Target, a DUF695 domain-containing protein: MAFSNRWITADGTFQNDPITIRYRDGVEDEKGSGQYPHCIQIVWEASDVDADTGYPNQAELIKIDAFNQKLMQAIESKPCGLLVMVLTSQGINQWILYATSNEEVTLALDSIPTDTGLYPIEVSSEEDADWLVFTQLRDAIKTQ

Starting antibody Fv: VH: EVTLKESGPALVKPTQTLTLTCTFSGFSESIKGVAVGWIRQPPGKALEWLANIIVLNLTLYNPSLKNRLTISKDTSKNQVVLTMTNMDPVDTATYYCARADQFTFDVWGQGTMVTVSS VL: DIQMTQSPSSLSASVGDRVTITCLASEDISDKLAWYQQKPGKAPKLLIYAANNLESGVPSRFSGSGSGTDYTLTISSLQPEDFATYYCQQNNVLPLTFGGGTKVEIK

Predicted complex (target, then binder):
Amino acid sequence: MAFSNRWITADGTFQNDPITIRYRDGVEDEKGSGQYPHCIQIVWEASDVDADTGYPNQAELIKIDAFNQKLMQAIESKPCGLLVMVLTSQGINQWILYATSNEEVTLALDSIPTDTGLYPIEVSSEEDADWLVFTQLRDAIKTQ
Amino acid sequence: EVTLKESGPALVKPTQTLTLTCTFSGFSESIKGVAVGWIRQPPGKALEWLANIIVLNLTLYNPSLKNRLTISKDTSKNQVVLTMTNMDPVDTATYYCARADQFTFDVWGQGTMVTVSS
Amino acid sequence: DIQMTQSPSSLSASVGDRVTITCLASEDISDKLAWYQQKPGKAPKLLIYAANNLESGVPSRFSGSGSGTDYTLTISSLQPEDFATYYCQQNNVLPLTFGGGTKVEIK
Repeated sequence: MAFSNRWITADGTFQNDPITIRYRDGVEDEKGSGQYPHCIQIVWEASDVDADTGYPNQAELIKIDAFNQKLMQAIESKPCGLLVMVLTSQGINQWILYATSNEEVTLALDSIPTDTGLYPIEVSSEEDADWLVFTQLRDAIKTQ
Repeated sequence: EVTLKESGPALVKPTQTLTLTCTFSGFSESIKGVAVGWIRQPPGKALEWLANIIVLNLTLYNPSLKNRLTISKDTSKNQVVLTMTNMDPVDTATYYCARADQFTFDVWGQGTMVTVSS
Repeated sequence: DIQMTQSPSSLSASVGDRVTITCLASEDISDKLAWYQQKPGKAPKLLIYAANNLESGVPSRFSGSGSGTDYTLTISSLQPEDFATYYCQQNNVLPLTFGGGTKVEIK
């Protein structure tokens, strides 16, 4: 079965800064499965920001959205993981995904076409078998 | 067994800045993924939530106090630090740190009494 | 902010009595309610989370019930170690808020 296609968008404030979080609804089976214990975080630092909002500007958002689609295709088709959360804040866009292994995600990321050069991303990972990053952020934005 | 202990001054003068440290013991792993809150209780009164720090060092503050509070985490020392500026006699209370799970506090420190007076 | 109103503010009871404490939220909190016990000079101790889930190590004489805005803590047969102050806390909406407490005393 394909992963849920239900996404919830919420706005909030963390560390006194506005943030927009899009999180995936209906992933409790995947969370409880034990198959995706690795939390992978991908950070895109925008080179161009909207003067009014401080978020990535429209041209950067088009590139971010294109990367988002390629990322989901690369990790979810086998699958080797699933995207669960996207955060947009001052000057950055961040993806949170859970994966079967770091190695499989690295291979999937390397497979993403780089038509216009390297993506301005920084990747980190940690063991999070209980999905604490996802649940704590989701619960925090829901209680705002 | 995980235990938490608050440390800091017992007496603070009005306008001074209070710094409290919560130290985790009996914990073999880093507190990097552990959510922690601070709660205070004036003598003979109810509990008041102050702040939480959650994953990714993201912070949540009681809006009635948000310009006065700063919470941070030092994972190398297994410590969480609360700073509260411009102390006033009405801030006299016992201050607790507690481990949080879904904004419910399942392990509490013993508390530290802070008196604010001239 | 969600106001939490506990009643009664105090009660006197004998060992073996059934004790009921109520907590009223100013708006629906969707079962996101915790109960704490606090003895004099001690930190609070979590008893119940998510309205009706007993925390590990808490005696089965404690139970939670209710929904929406009205919640209840019940002690089915009061024991000497249960004389304490009890607090409810909602975790549906920030800021997190506590009830004013209910003191349970020996009759």

The structures and binding outcomes here are all predictions, with no experimental measurements behind them.

As a result of H:Leu58Phe, predicted affinity increased. (H: and L: mark the antibody's heavy and light chains, and numbering is sequential along each chain.) The original leucine, in CDR-H2, rested against target Phe14 on a strand and Leu137 on a helix. Phenylalanine kept both contacts and also reached target Ile19, while nearby H:Leu56 picked up a contact with target Gln41. The larger ring probably filled the hydrophobic space between strand and helix more completely. This variant became the template, the design on which further changes were made.

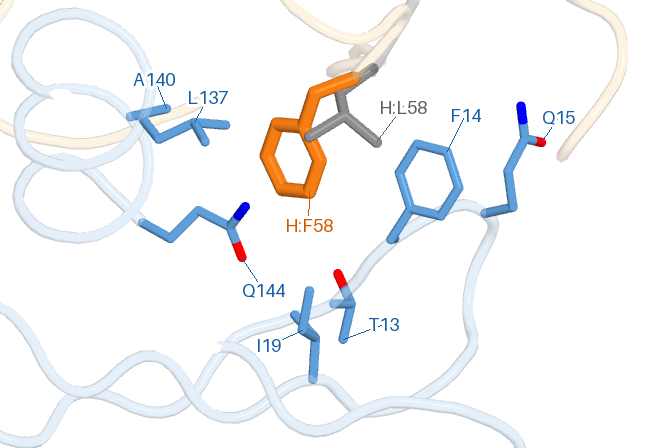
H:Leu58Phe beside target Phe14, Ile19 and Leu137, with the old side chain in gray, the new one in orange and target residues in blue. These views use one predicted model apiece and draw its polar contacts as dashes; only those that persist from model to model count as bonds in the text.

Modelled engagement of the target by the L:Val93Ile variant persisted essentially unchanged. Valine at this CDR-L3 position only grazed target Thr143, and isoleucine did the same, so the extra carbon apparently found little to cover. Elsewhere, a hydrogen bond between H:Asn67 and target Asn16 disappeared without an evident penalty. The change was not kept.

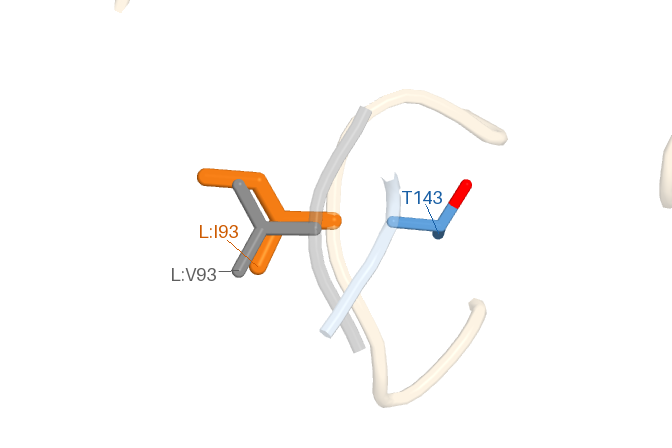
L:Val93Ile next to target Thr143.

Due to H:Gln102Lys + L:Ser30Asp, the predicted interaction was reinforced. In CDR-H3, both the old glutamine and the new lysine made only glancing contact with target Asp139. In CDR-L1, neither serine nor aspartate had a lasting contact with the target. The contact of H:Leu56 with target Gln41 and the hydrogen bond of H:Asn67 to target Asn16 were lost, so the contacts did not explain the gain. A positive lysine near a negative aspartate may have helped electrostatically, but neither change was tested alone. Both went into the template.

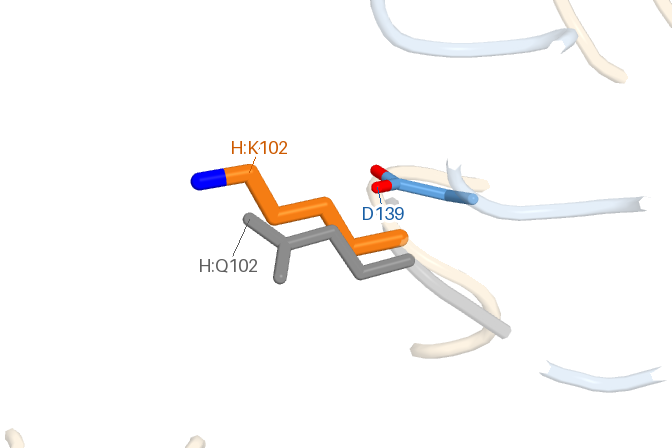
H:Gln102Lys next to target Asp139.

Versus this updated template, a variant repeating L:Val93Ile was predicted to be about an equally good binder. Isoleucine now brushed target Gln144 as well as Thr143, and H:Leu56 regained its contact with target Gln41. Such light touches on polar side chains probably buried too little surface to matter, and the template kept its valine.

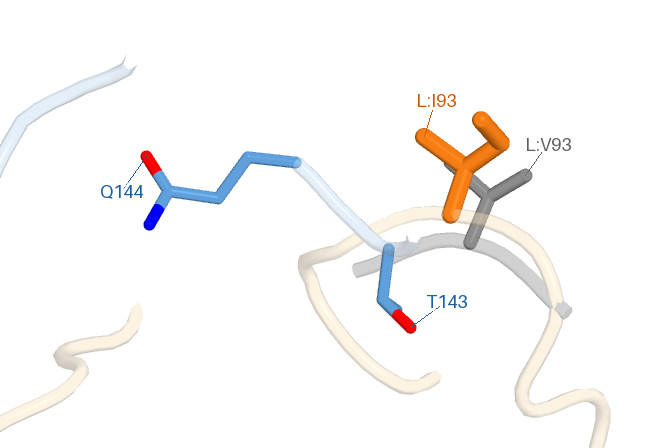
L:Val93Ile with target Thr143 and Gln144.

As a result of H:Asn57Phe + H:Leu60His, computed affinity decreased sharply. Both CDR-H2 residues had been marginal contacts in the template, with the asparagine skimming target Phe14 and the leucine skimming target Ala140 and Gln144. The variant could not be placed reliably on the target, so there were no new contacts to read, and the sparse old ones did not account for such a large loss. The two positions flank H:Phe58, and new rings there might have disturbed the loop that presents it. Neither change was carried forward.

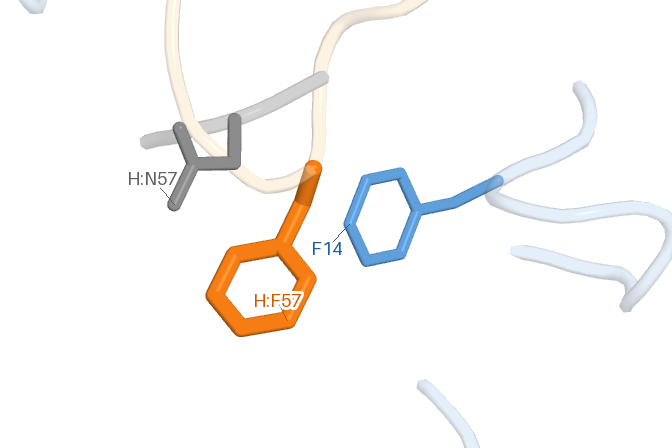
H:Asn57Phe near target Phe14, with the variant overlaid on the template's pose.

Predicted engagement of the target by the H:Ile54Ala + H:Phe58Leu variant waned severely. In the template, H:Ile54 of CDR-H2 lay against target Gln136 and Leu137, and H:Phe58 sat among target Phe14, Ile19, Leu87 and Leu137. No trustworthy binding arrangement emerged for the variant. Both changes removed hydrophobic bulk around target Leu137, which plausibly left the middle of the interface underfilled. Leucine had already fared worse than phenylalanine at H:58, but the separate cost of the alanine remained unknown. The template stayed as it was.

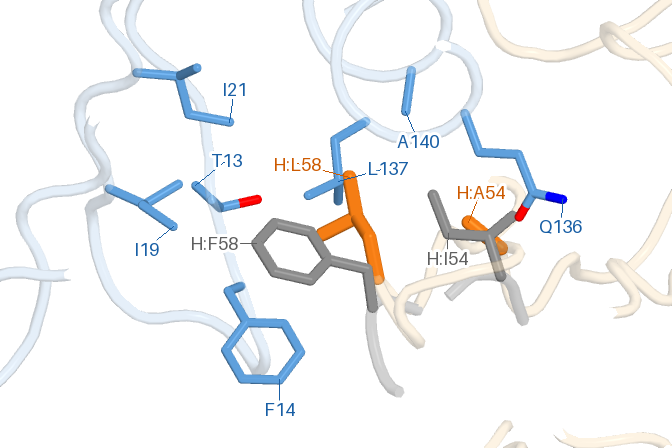
H:Ile54Ala + H:Phe58Leu superimposed on the template's pose, with target Phe14, Ile19, Gln136 and Leu137.

Due to H:Val55Phe, the modelled interaction was badly undermined. This CDR-H2 valine had nestled against Val133, Gln136 and Leu137 on the target helix, while its backbone made a hydrogen bond to Gln136. With phenylalanine, the antibody's position on the target became uncertain. The likely reason was lack of room: a small branched side chain can sit close to a helix, whereas an aromatic ring could push the loop away and break the backbone bond too. Valine was retained.

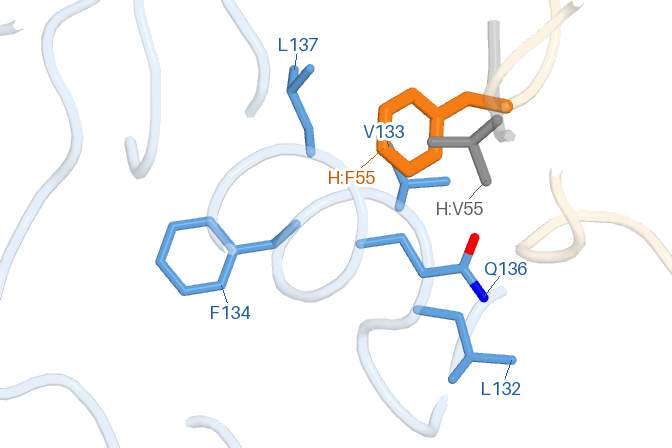
H:Val55Phe among target Val133, Gln136 and Leu137.

Versus the template, the H:Leu56Gln + H:Phe58Tyr variant was expected to be a much weaker binder. Glutamine preserved the leucine's contact with target Val133 and added a hydrogen bond to target Gln41. Tyrosine still met target Phe14, Ile19 and Leu137, lost Leu87, and formed hydrogen bonds to Gln144 and the backbone of Thr13.

The extra hydrogen bonds may look attractive, but a polar group has to give up its bonds to water when it enters an interface. In these largely hydrophobic surroundings, the new bonds probably failed to repay that cost. The loss could not be assigned to either change individually, and both were dropped.

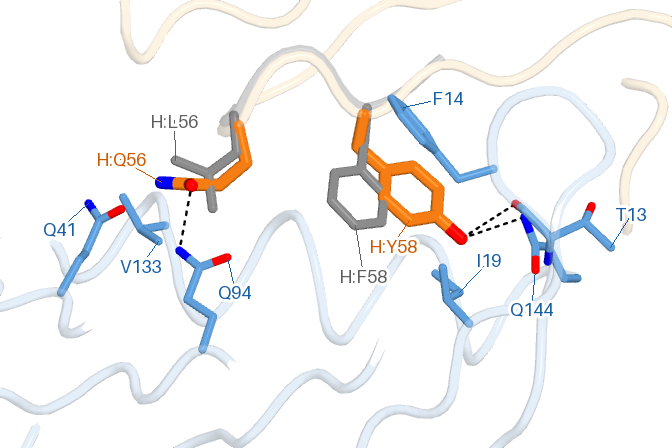
H:Leu56Gln + H:Phe58Tyr with target Thr13, Phe14, Ile19, Gln41, Val133 and Gln144.

As a result of H:Gly33Leu, predicted affinity increased greatly. Glycine at this CDR-H1 position had offered only a backbone hydrogen bond to target Gln136. Leucine preserved that bond and laid its side chain against target Leu132 on the helix and Asp128 in the adjoining loop. It appeared to occupy previously empty space, adding nonpolar contact from a backbone that was already well positioned. This variant became the new template.

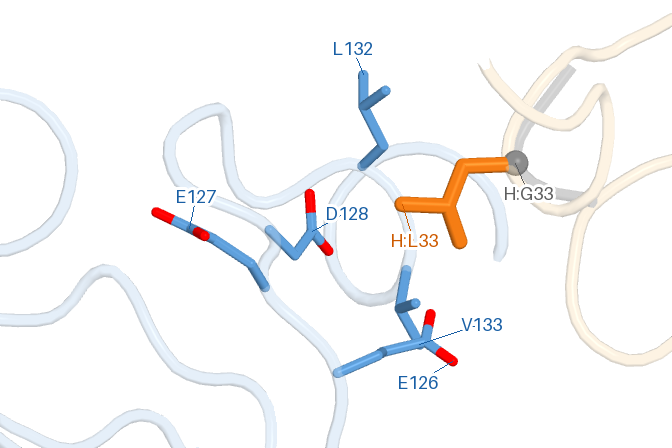
H:Gly33Leu near target Asp128, Leu132 and Val133.

Computed engagement of the target by the H:Asn57Asp + L:Leu94Ile variant stayed about level. Aspartate at H:57, much the same size as the asparagine, remained at the fringe of target Phe14 and also grazed Gln15. In CDR-L3, isoleucine retained the leucine's packing against target Thr143 and its backbone-to-backbone hydrogen bond with that residue, and added contact with target Gln144. Both swaps probably preserved enough shape to be tolerated, especially as the hydrogen bond used only main-chain atoms. Neither was adopted.

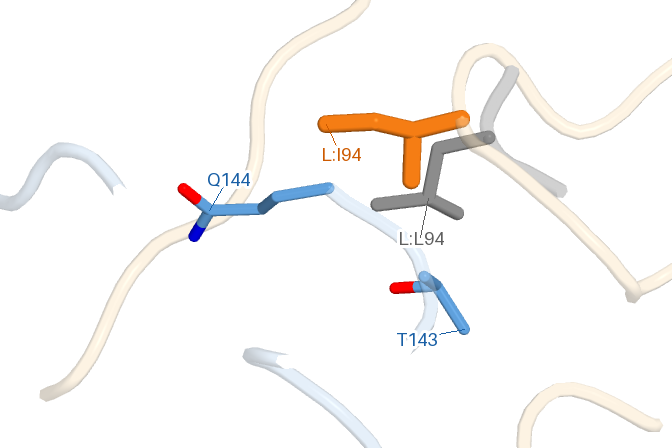
L:Leu94Ile alongside target Thr143 and Gln144.

With L:Val93Leu, the predicted interaction was largely undisturbed. Valine had made slight contact with target Thr143, and leucine made similarly slight contact with Thr143 and Gln144. Together with the isoleucine variants, this suggested a rim position that was indifferent to the choice among these aliphatic side chains. The template again kept valine.

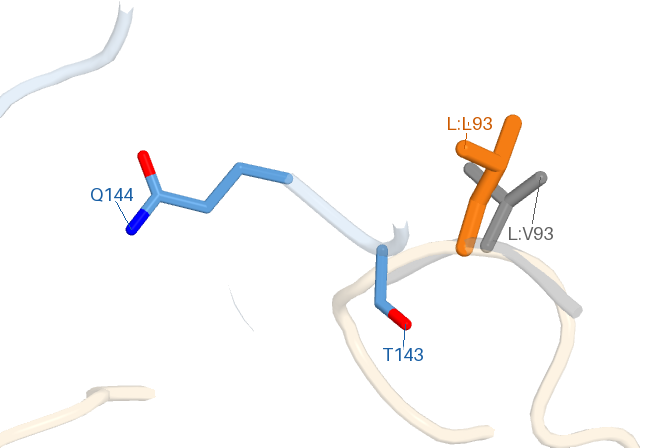
L:Val93Leu beside target Thr143 and Gln144.

Versus the template, the H:Leu56Ile + H:Thr59Tyr variant was modelled as by far the weaker binder. H:Leu56 had been resting on target Val133 and Leu137, whereas isoleucine held no consistent contact at all. Further along CDR-H2, threonine had lightly touched target Phe14 and Gln15, and tyrosine settled against Gln15. H:Leu60 also lost its contact with target Gln144. Isoleucine branches closer to the backbone than leucine and may have been the wrong shape to reach the helix, although the bulky tyrosine could also have shifted the loop. The pair was discarded.

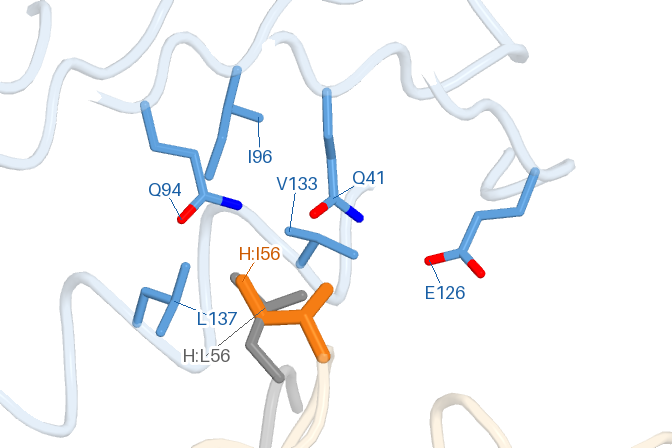
H:Leu56Ile with target Gln41, Val133 and Leu137.

As a result of H:Val55Leu, expected affinity fell steeply. Valine had provided close packing against target Val133, Gln136 and Leu137, along with the backbone hydrogen bond to Gln136, but the leucine variant yielded no dependable model of the complex. Leucine is only one carbon larger, yet it fared badly, as phenylalanine had. Hydrophobicity alone was evidently insufficient, and the site probably needed valine's compact, beta-branched shape. Valine stayed in the template.

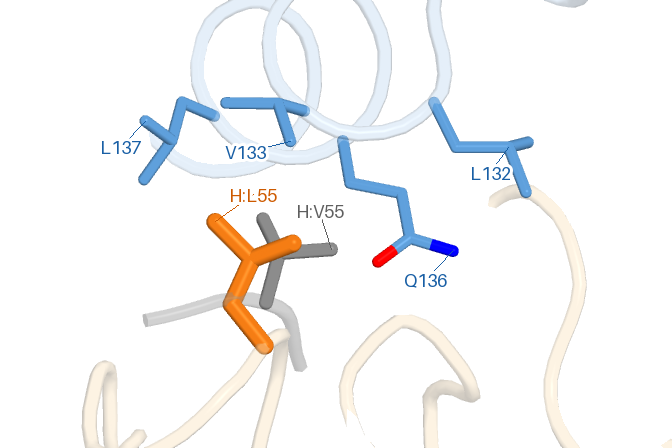
H:Val55Leu among target Leu132, Val133, Gln136 and Leu137.

Modelled engagement of the target by the H:Ala35Lys variant waned drastically. The CDR-H1 alanine had only just reached target Gln136, and with lysine no convincing placement of the antibody was found. A faint contact need not mean that there is spare room. The long, charged side chain may have crowded the target helix or the antibody's own neighboring loops, though the contacts could not settle this. The change was rejected.

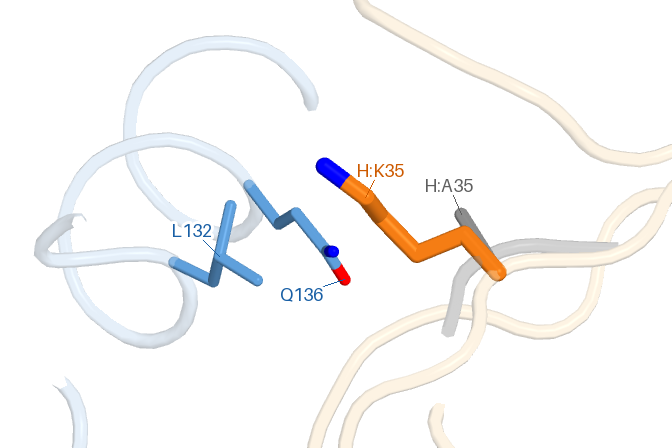
H:Ala35Lys overlaid on the template's pose, near target Leu132 and Gln136.

The best design overall carried H:Gly33Leu + H:Leu58Phe + H:Gln102Lys + L:Ser30Asp. It was predicted to bind far better than the starting antibody, and its interface was modelled with confidence.

Its sequence: VH: EVTLKESGPALVKPTQTLTLTCTFSGFSESIKLVAVGWIRQPPGKALEWLANIIVLNFTLYNPSLKNRLTISKDTSKNQVVLTMTNMDPVDTATYYCARADKFTFDVWGQGTMVTVSS VL: DIQMTQSPSSLSASVGDRVTITCLASEDIDDKLAWYQQKPGKAPKLLIYAANNLESGVPSRFSGSGSGTDYTLTISSLQPEDFATYYCQQNNVLPLTFGGGTKVEIK

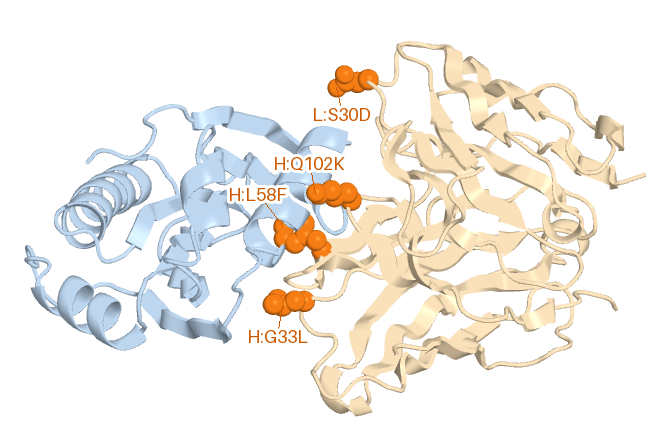
The whole final complex, with the target in pale blue, the antibody in pale orange and the side chains that differ from the start as orange spheres.

Taken together, the predictions favored closely fitted hydrophobic side chains on the target's helical stretch from Leu132 to Thr143 and on the neighboring strands. CDR-H2 supplied much of this. The preferred arrangement had phenylalanine at H:58 spanning target Phe14, Ile19, Leu87 and Leu137, a compact valine at H:55, and H:Ile54 and H:Leu56 against the helix on either side of that valine. In CDR-H1, leucine at H:33 extended the packing to target Leu132 and Asp128, and the backbones of both H:33 and H:55 hydrogen-bonded to target Gln136.

Around that center, H:Lys32 formed a salt bridge with target Glu126, and H:Phe103 covered target Asp139, Ala140 and Thr143, although neither position was varied. L:94 held the backbone of target Thr143 with either leucine or isoleucine. H:Lys102 and L:Asp30 were favored as a pair, while conservative swaps at L:93 offered no gain.

The predictions argued most directly against larger side chains at H:55 and lysine at H:35. On the evidence of paired changes, they also disfavored shrinking H:54 and H:58, making H:56 and H:58 more polar, and reshaping CDR-H2 with new rings at H:57, H:59 or H:60. The clearest predicted gains came from adding nonpolar bulk where the target seemed to have room, while leaving the backbone hydrogen bonds intact.